# Side-chain substitutions in a nanobody against Cas2

A tryptophan on a β-strand was the most distinctive residue of the chosen site on Cas2, a bacterial CRISPR-associated endoribonuclease. Leucines lay on strands near it, and a helix supplied an aspartate and a tyrosine. The binder was a nanobody of 112 residues. All structures and binding effects described here, however plausible, were predicted rather than measured.

Target sequence: MRDLILNKYELMWMMVLFDLPVIEKKERKDATEFRKFLLDNGFSMVQYSIYTKLFSGKDACEKYYKMIHDNLPTKGKVDIITITDRQYGNIISYNAGEKRQKKQPEQFLLF

Starting nanobody: EVQLVESGGGLVQAGGSLRLSCVASGISLSGNALAWYRQPPGNERDWVATILGDQTFYADSVKGRFTVSRDNAKNTLYLQMNSLEPEDTATYYCWDFFSRIWGQGTLVTVSS

Folding the sequences together gives this model.
Amino acid sequence: MRDLILNKYELMWMMVLFDLPVIEKKERKDATEFRKFLLDNGFSMVQYSIYTKLFSGKDACEKYYKMIHDNLPTKGKVDIITITDRQYGNIISYNAGEKRQKKQPEQFLLF
Amino acid sequence: EVQLVESGGGLVQAGGSLRLSCVASGISLSGNALAWYRQPPGNERDWVATILGDQTFYADSVKGRFTVSRDNAKNTLYLQMNSLEPEDTATYYCWDFFSRIWGQGTLVTVSS
Repeated sequence: MRDLILNKYELMWMMVLFDLPVIEKKERKDATEFRKFLLDNGFSMVQYSIYTKLFSGKDACEKYYKMIHDNLPTKGKVDIITITDRQYGNIISYNAGEKRQKKQPEQFLLF
Repeated sequence: EVQLVESGGGLVQAGGSLRLSCVASGISLSGNALAWYRQPPGNERDWVATILGDQTFYADSVKGRFTVSRDNAKNTLYLQMNSLEPEDTATYYCWDFFSRIWGQGTLVTVSS
């Protein structure tokens, strides 16, 4: 943890969140194609309609913003959130009412 | 269930070499971001090396001596440690950024 923070390699998670219509056949096809596009470009599904990819830094993320923009489905909402690996590890999750917190690679409090 | 199991640690003389392995089960390491950390006796866990896709990153203290690699067919992360120094004595852990789990560790002792 300490050396990753002190090195110039801030690992960044890009999270792509979407809500796409799936009533019409074309809408379902477009949604499937967008999911495939994300998977083909190294994103992984972590929850339904939430896909993530880890990057070596903010600069590595920039070309992916443009690439996603150029491949957006025609309908629906797509949000992109980019956070540090530390922030990712601070995500609080609940499973069936139980609180869970993602583990960190090290318990290192910077902020 | 996802598990990471480290092995390959042991006692080695200064200047020697060891190769550590981290075998994953329940998850594919292909395309994942993985790291080695180490915890010297009585100290905090320190970052050693990261592999992210085809890119590798190293702590300054190990750069040029340690090499991280991955064998996707064997679902295994490796750490090749050369020119070992007594300061490299630690329990070595692998870490998977996606599943956010640690292995149980493998002890490396470098004697002078």

Residues were numbered sequentially along each chain, not by an antibody convention. Each design was made by substituting nanobody residues in the best design so far, and was then compared with it.

## Design 1: L52W

The L52W variant, modelled in complex with the target, was seemingly a weaker binder than the starting nanobody. L52, in CDR2, had packed against target F55 and S56. With tryptophan, no reliable binding orientation emerged, suggesting that its double ring was too bulky for this spot.

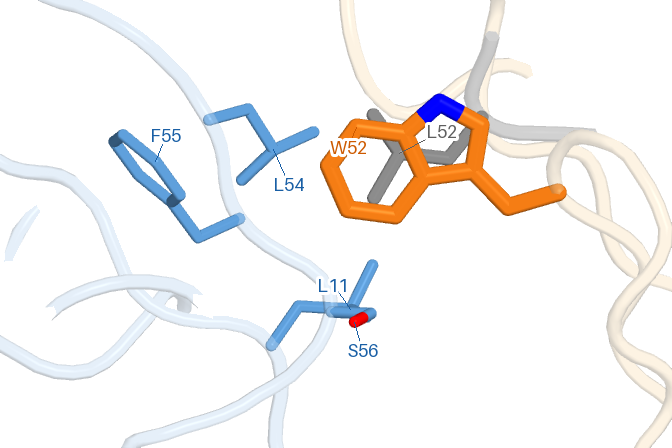
L52W near target L54, F55 and S56, with the old side chain in gray, the new one in orange and target residues in blue. The close-ups each come from a single predicted structure, whose polar contacts are dashed; the discussion ignores those that don't recur across predictions.

## Design 2: F57Y

Taken alone, F57Y appeared in the model to leave binding about as tight as before. F57, in CDR2, had rested on target Y9 and S56. Tyrosine added a hydrogen bond to S56 but left Y9. Elsewhere, nanobody R100 gained packing on target K103, while nanobody E44 lost its salt bridge to target R2. These changes may have cancelled out, and phenylalanine was retained.

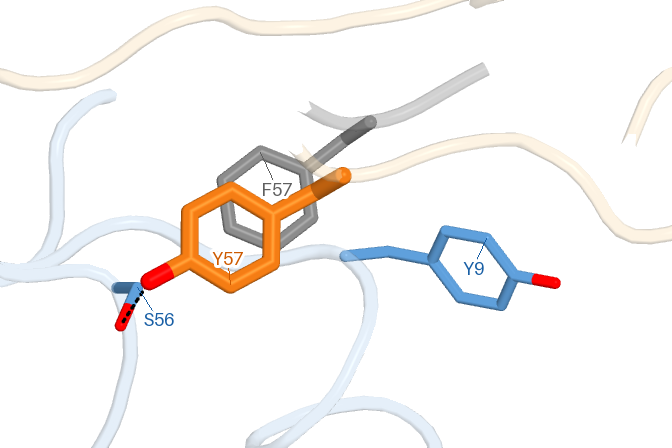
F57Y beside target Y9 and S56.

## Design 3: Y58F+R100H

As a result of Y58F+R100H, predicted affinity was lost. Y58, in CDR2, had made no persistent contact. R100, in CDR3, had formed a salt bridge with target D85, packed on Y88 and K102, and hydrogen-bonded to the K103 backbone. The variant could not be placed reliably. Histidine, shorter and mostly uncharged, was the likelier cause, although the substitutions were not separated.

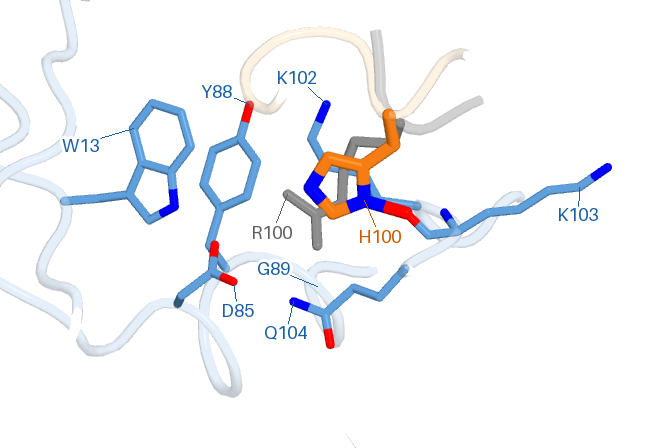
R100H with target D85, Y88, K102 and K103.

## Design 4: R100Y

The modelled R100Y variant was seemingly a much weaker binder. No dependable complex was obtained once arginine's contacts were removed. Tyrosine can pack and donate a hydrogen bond, but it presumably could not replace the positive charge facing target D85.

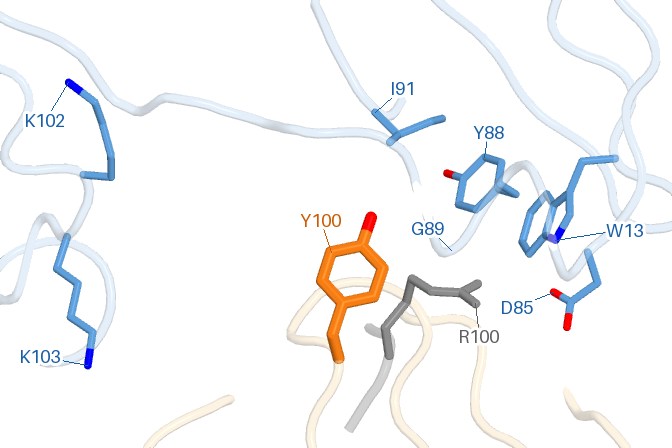
R100Y with target D85, Y88, K102 and K103.

## Design 5: W95Y

On its own, W95Y was expected to bind far less tightly than the best design so far. W95, at the base of CDR3, had lain against K103, Q104 and P105 in the target's tail. The variant had no well-defined orientation. Tyrosine's smaller ring may have offered the tail too little surface, or supported CDR3 less well.

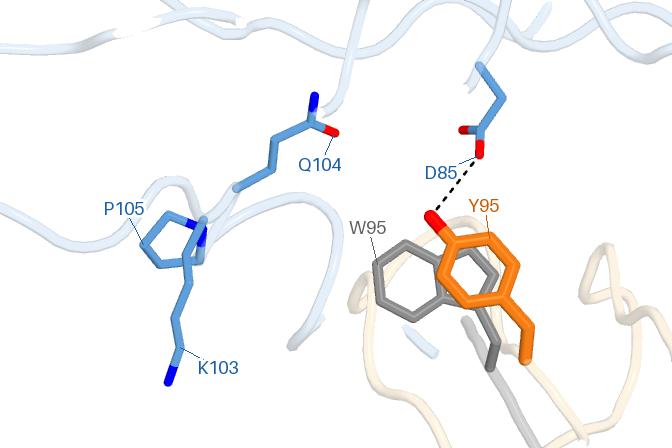
W95Y beside target K103, Q104 and P105.

## Design 6: F97Y

With F97Y, computed affinity was gained. At this CDR3 position, both rings packed on target L11, L54 and D85. The hydroxyl may have suited the polar edge of this hydrophobic patch, but no new hydrogen bond appeared and the salt bridge from nanobody E44 to target R2 was lost, so the contacts left the gain unexplained. F97Y was carried forward.

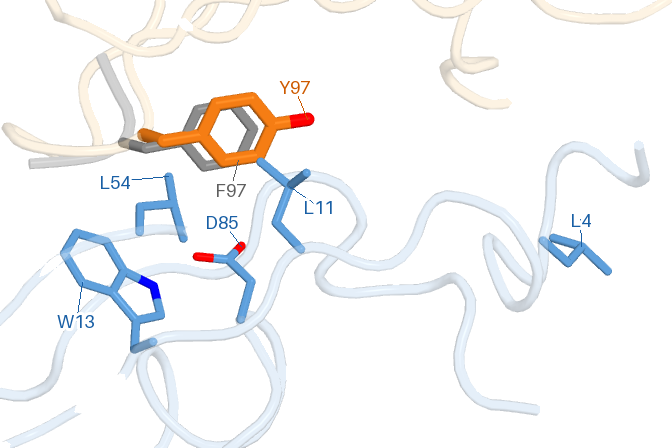
F97Y among target L11, W13, L54 and D85.

## Design 7: F98T

In the modelled complex, the F98T variant was seemingly a far weaker binder. In the best design so far, F98 of CDR3 packed on target W13 and L54. Threonine only grazed W13, and the nanobody shifted. A short, partly polar side chain probably covered too little of the tryptophan ring.

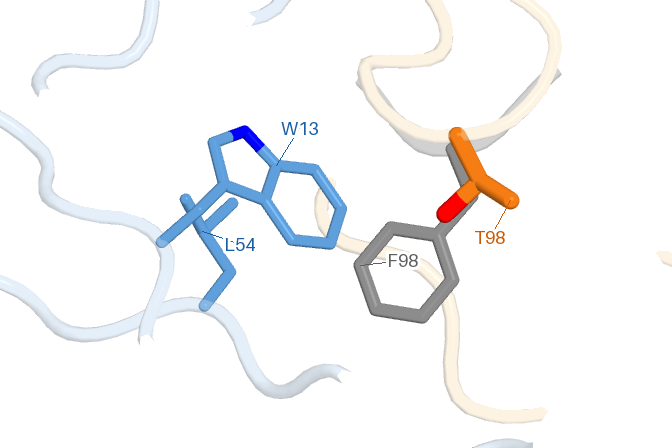
F98T beside target W13 and L54.

## Design 8: F98L

Taken alone, F98L was predicted to bind more tightly than the best design so far. Leucine packed on target W13 and S44, where phenylalanine had touched W13 and L54. The nanobody shifted, and A33 of its CDR1 regained contact with target L54. Leucine apparently reached W13 while allowing a better overall fit than the rigid ring. It was kept alongside F97Y.

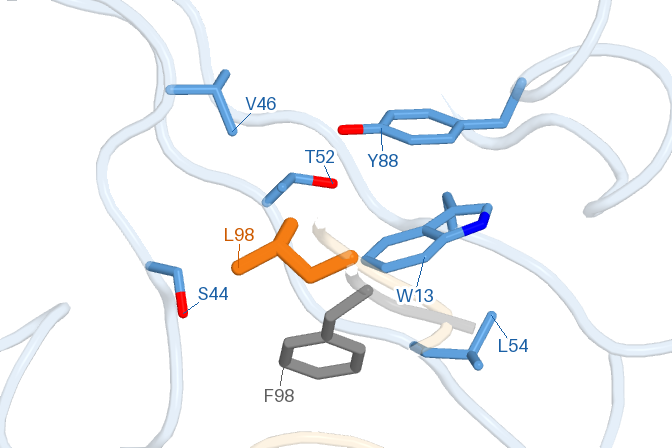
F98L with target W13, S44, V46 and L54.

## Design 9: G31V+Y97G

As a result of G31V+Y97G, much of the predicted affinity was lost. G31, in CDR1, had only brushed target G42, whereas Y97 now packed on target L11, W13 and L54. No convincing complex remained. Removing that ring would plausibly have left a hydrophobic patch uncovered, though valine might also have crowded CDR1.

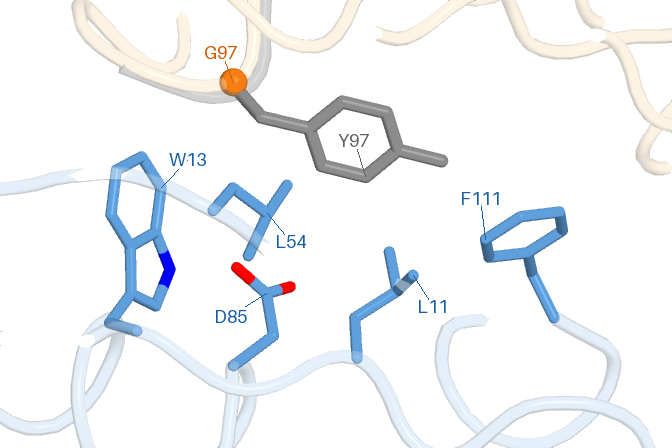
Y97G near target L11, W13 and L54, with the variant laid onto the earlier design's pose.

## Design 10: L52F

The L52F variant, modelled with the target, was seemingly a much weaker binder. L52 had nestled against target L54, F55 and S56, but phenylalanine gave no reliable placement. Two aromatic replacements had now fared poorly, which suggested that hydrophobicity was insufficient here without leucine's size and shape.

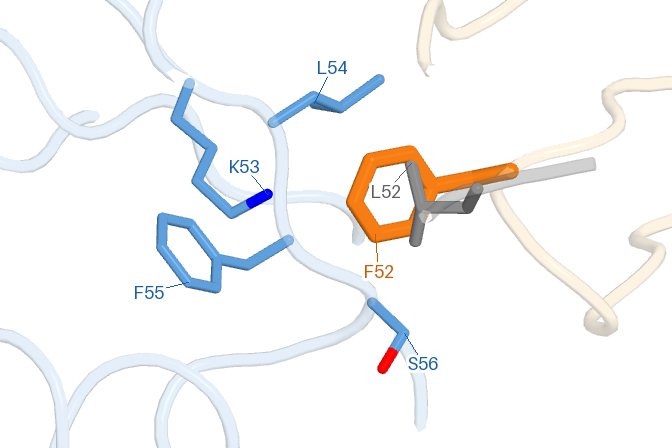
L52F beside target L54, F55 and S56.

## Design 11: A33V+F57Y

Taken together, A33V+F57Y was expected to bind far less tightly. Nanobody A33 had packed on target L54, and F57 on target Y9 and F111. The variant's orientation was uncertain. Because F57Y had been neutral earlier, crowding by the branched valine was a reasonable suspicion, but that earlier comparison had used a different CDR3.

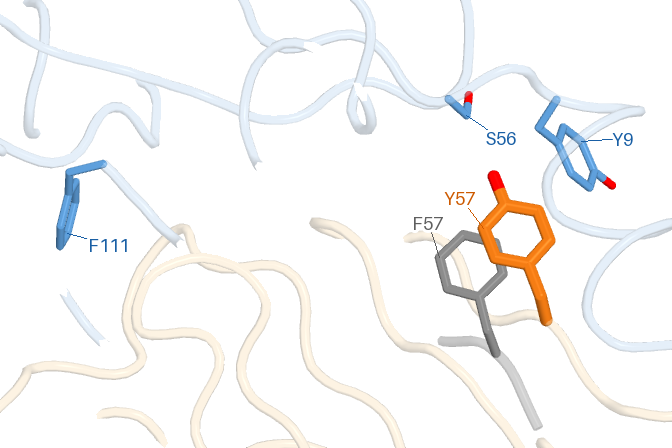
F57Y with target Y9, S56 and F111.

## Design 12: Y58W+L98V

With Y58W+L98V, computed affinity fell. Neither residue at position 58 held a lasting contact with the target. L98 had packed on target W13 and S44, whereas valine scarcely reached W13, and the nanobody moved. The resemblance to threonine suggested that short, β-branched side chains lacked the necessary reach, although an effect of Y58W could not be excluded.

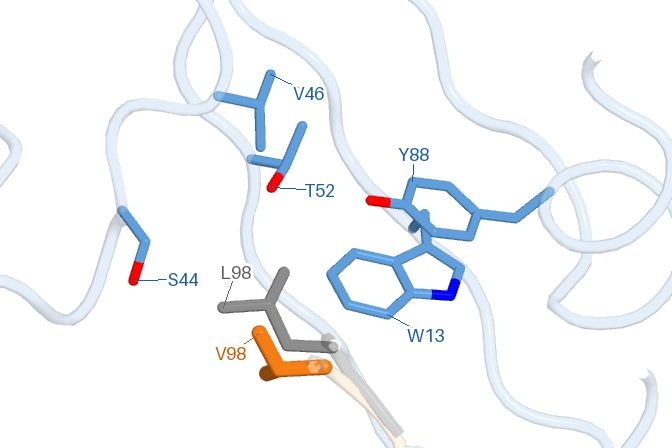
L98V with target W13, S44 and V46.

## Design 13: W95Y

Modelled now alongside F97Y and F98L, the W95Y variant was seemingly a far weaker binder. W95 had still packed on target K103, Q104 and P105, and tyrosine again yielded no dependable complex. The preference for the larger ring thus appeared to survive the changes in CDR3.

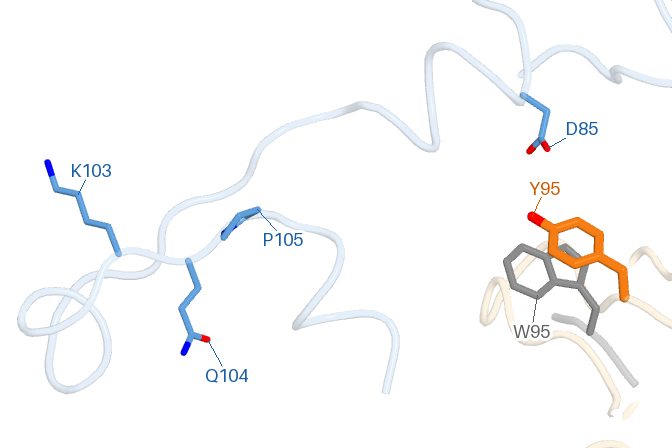
W95Y near target K103, Q104 and P105.

## Design 14: R100Y

As the sole change to the best design so far, R100Y was predicted to bind less tightly. The nanobody shifted, and tyrosine hydrogen-bonded to target D85 and Q104 while packing on Y88, G89, K102 and K103, as arginine had. Nanobody W47 also reached target L6, and the L98 backbone bonded to target Y88. These additions apparently could not make up for losing arginine's salt bridge to D85 and its bond to the K103 backbone.

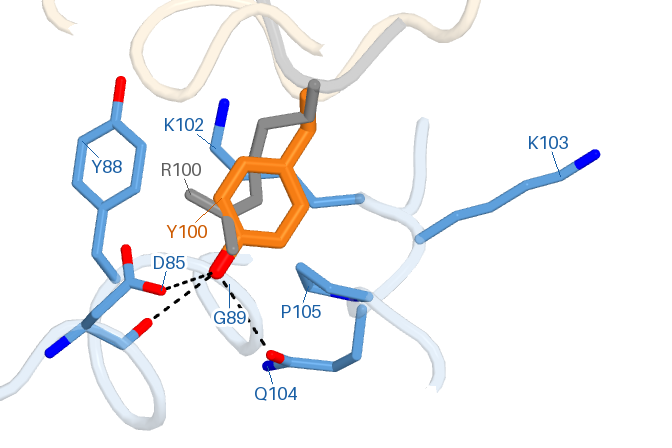
R100Y among target D85, Y88, G89 and Q104.

## Design 15: F57Y+Y97R

As a result of F57Y+Y97R, predicted affinity dropped sharply. F57 had packed on target Y9 and F111, and Y97 on target L11, W13 and L54. The variant found no reliable orientation. Burying arginine's charge against hydrophobic residues would be costly, making Y97R the likelier cause, though it was not tested alone.

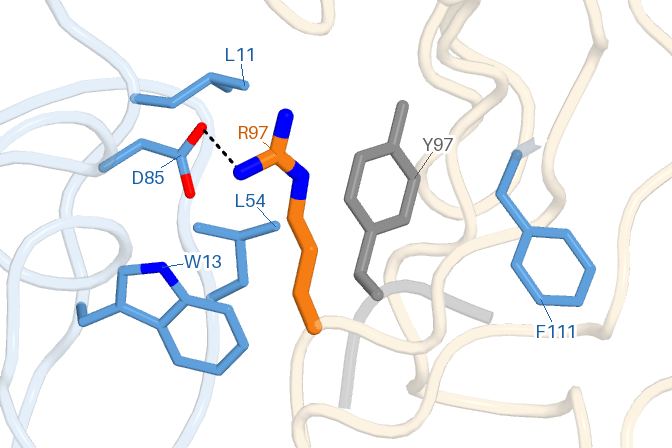
Y97R with target L11, W13 and L54.

## Design 16: S28T+F57L

The S28T+F57L variant, modelled in complex, was seemingly a stronger binder. Position 28, in CDR1, made no stable contact before or after. L57 kept phenylalanine's packing on target Y9 but gave up F111. Framework residue W47 now also packed on target Y9, and the L98 backbone hydrogen-bonded to target Y88. The smaller leucine may have let the nanobody settle closer, but neither substitution could be credited separately. Both were carried forward.

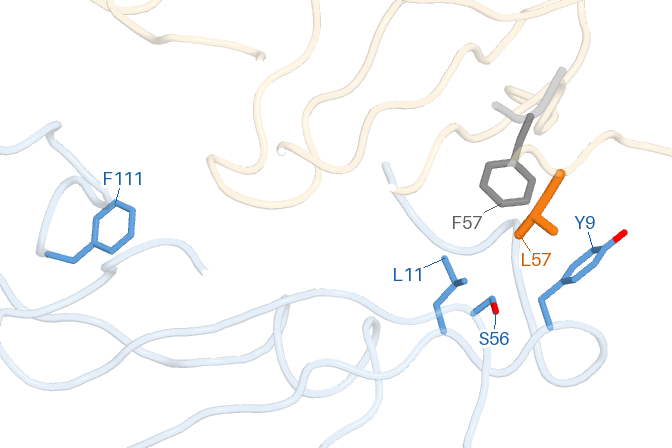
F57L with target Y9, S56 and F111.

## Design 17: R100A

Taken alone, R100A was expected to bind far less tightly than the best design so far. R100 had paired with target D85 and packed on Y88, whereas alanine held no lasting contact. A methyl group offered neither charge nor reach, and both losses probably mattered.

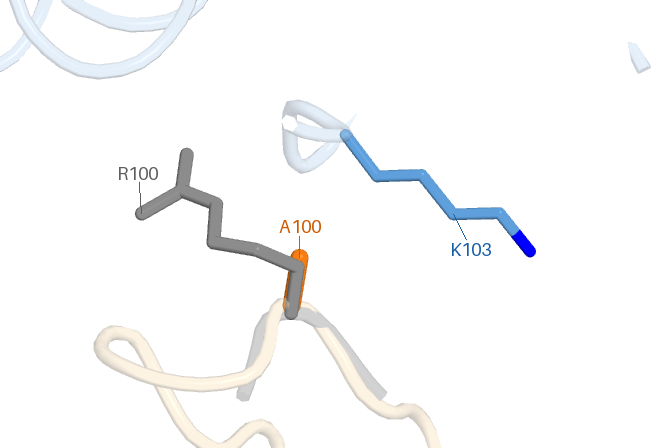
R100A with target K103, the old binder laid onto the new pose.

## Design 18: R100K

With R100K, a large part of the computed affinity was lost. The nanobody bound in a different orientation, with lysine packing on target N90 and hydrogen-bonding to the I91 backbone instead of contacting D85 and Y88. Positive charge alone was apparently insufficient. Arginine's flat guanidinium group may have been needed to pair with the aspartate while resting on the tyrosine.

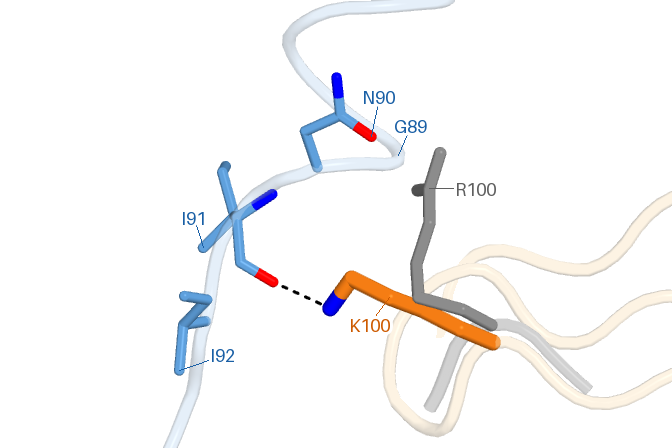
R100K near target G89, N90 and I91, with the old binder laid onto the new pose.

## The resulting nanobody

Design 16 was the best overall. It carried S28T+F57L+F97Y+F98L, had a confidently modelled interface, and was predicted to bind far better than the starting nanobody.

Final sequence: EVQLVESGGGLVQAGGSLRLSCVASGITLSGNALAWYRQPPGNERDWVATILGDQTLYADSVKGRFTVSRDNAKNTLYLQMNSLEPEDTATYYCWDYLSRIWGQGTLVTVSS

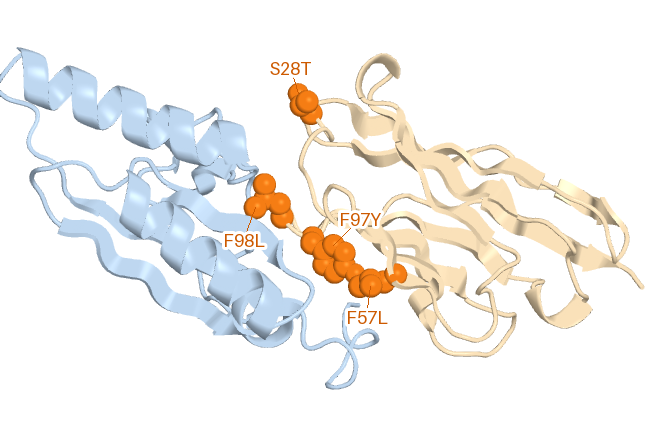
The whole final complex, with the target in pale blue, the nanobody in pale orange and side chains that differ from the start as orange spheres.

## What the target favored

The predictions favored three features in CDR3: tyrosine at 97 on target L11, W13, L54 and D85; leucine at 98 on target W13, S44 and V46; and arginine at 100, salt-bridged to target D85 and packed on Y88. Tryptophan was preferred to tyrosine at 95, although its contacts with the target's tail did not feature in the final interface.

Around this core, the preferred binder had compact hydrophobic side chains: A33 on target L54, L52 on target L54, F55 and S56, and L57, which arrived together with T28, on target Y9. Nanobody W47 packed on target I5 and Y9, while Q55 and the Y58 backbone hydrogen-bonded to target S56 and Y9, respectively.

The predictions argued against aromatic rings at 52, threonine at 98, and replacing R100, even with lysine. Less certainly, because they were tried only in pairs, they disfavored valine at 31, 33 or 98 and glycine or arginine at 97. Fitting the hydrophobic surface around target W13 while preserving the arginine–aspartate pair appeared to matter more than adding bulk or contacts.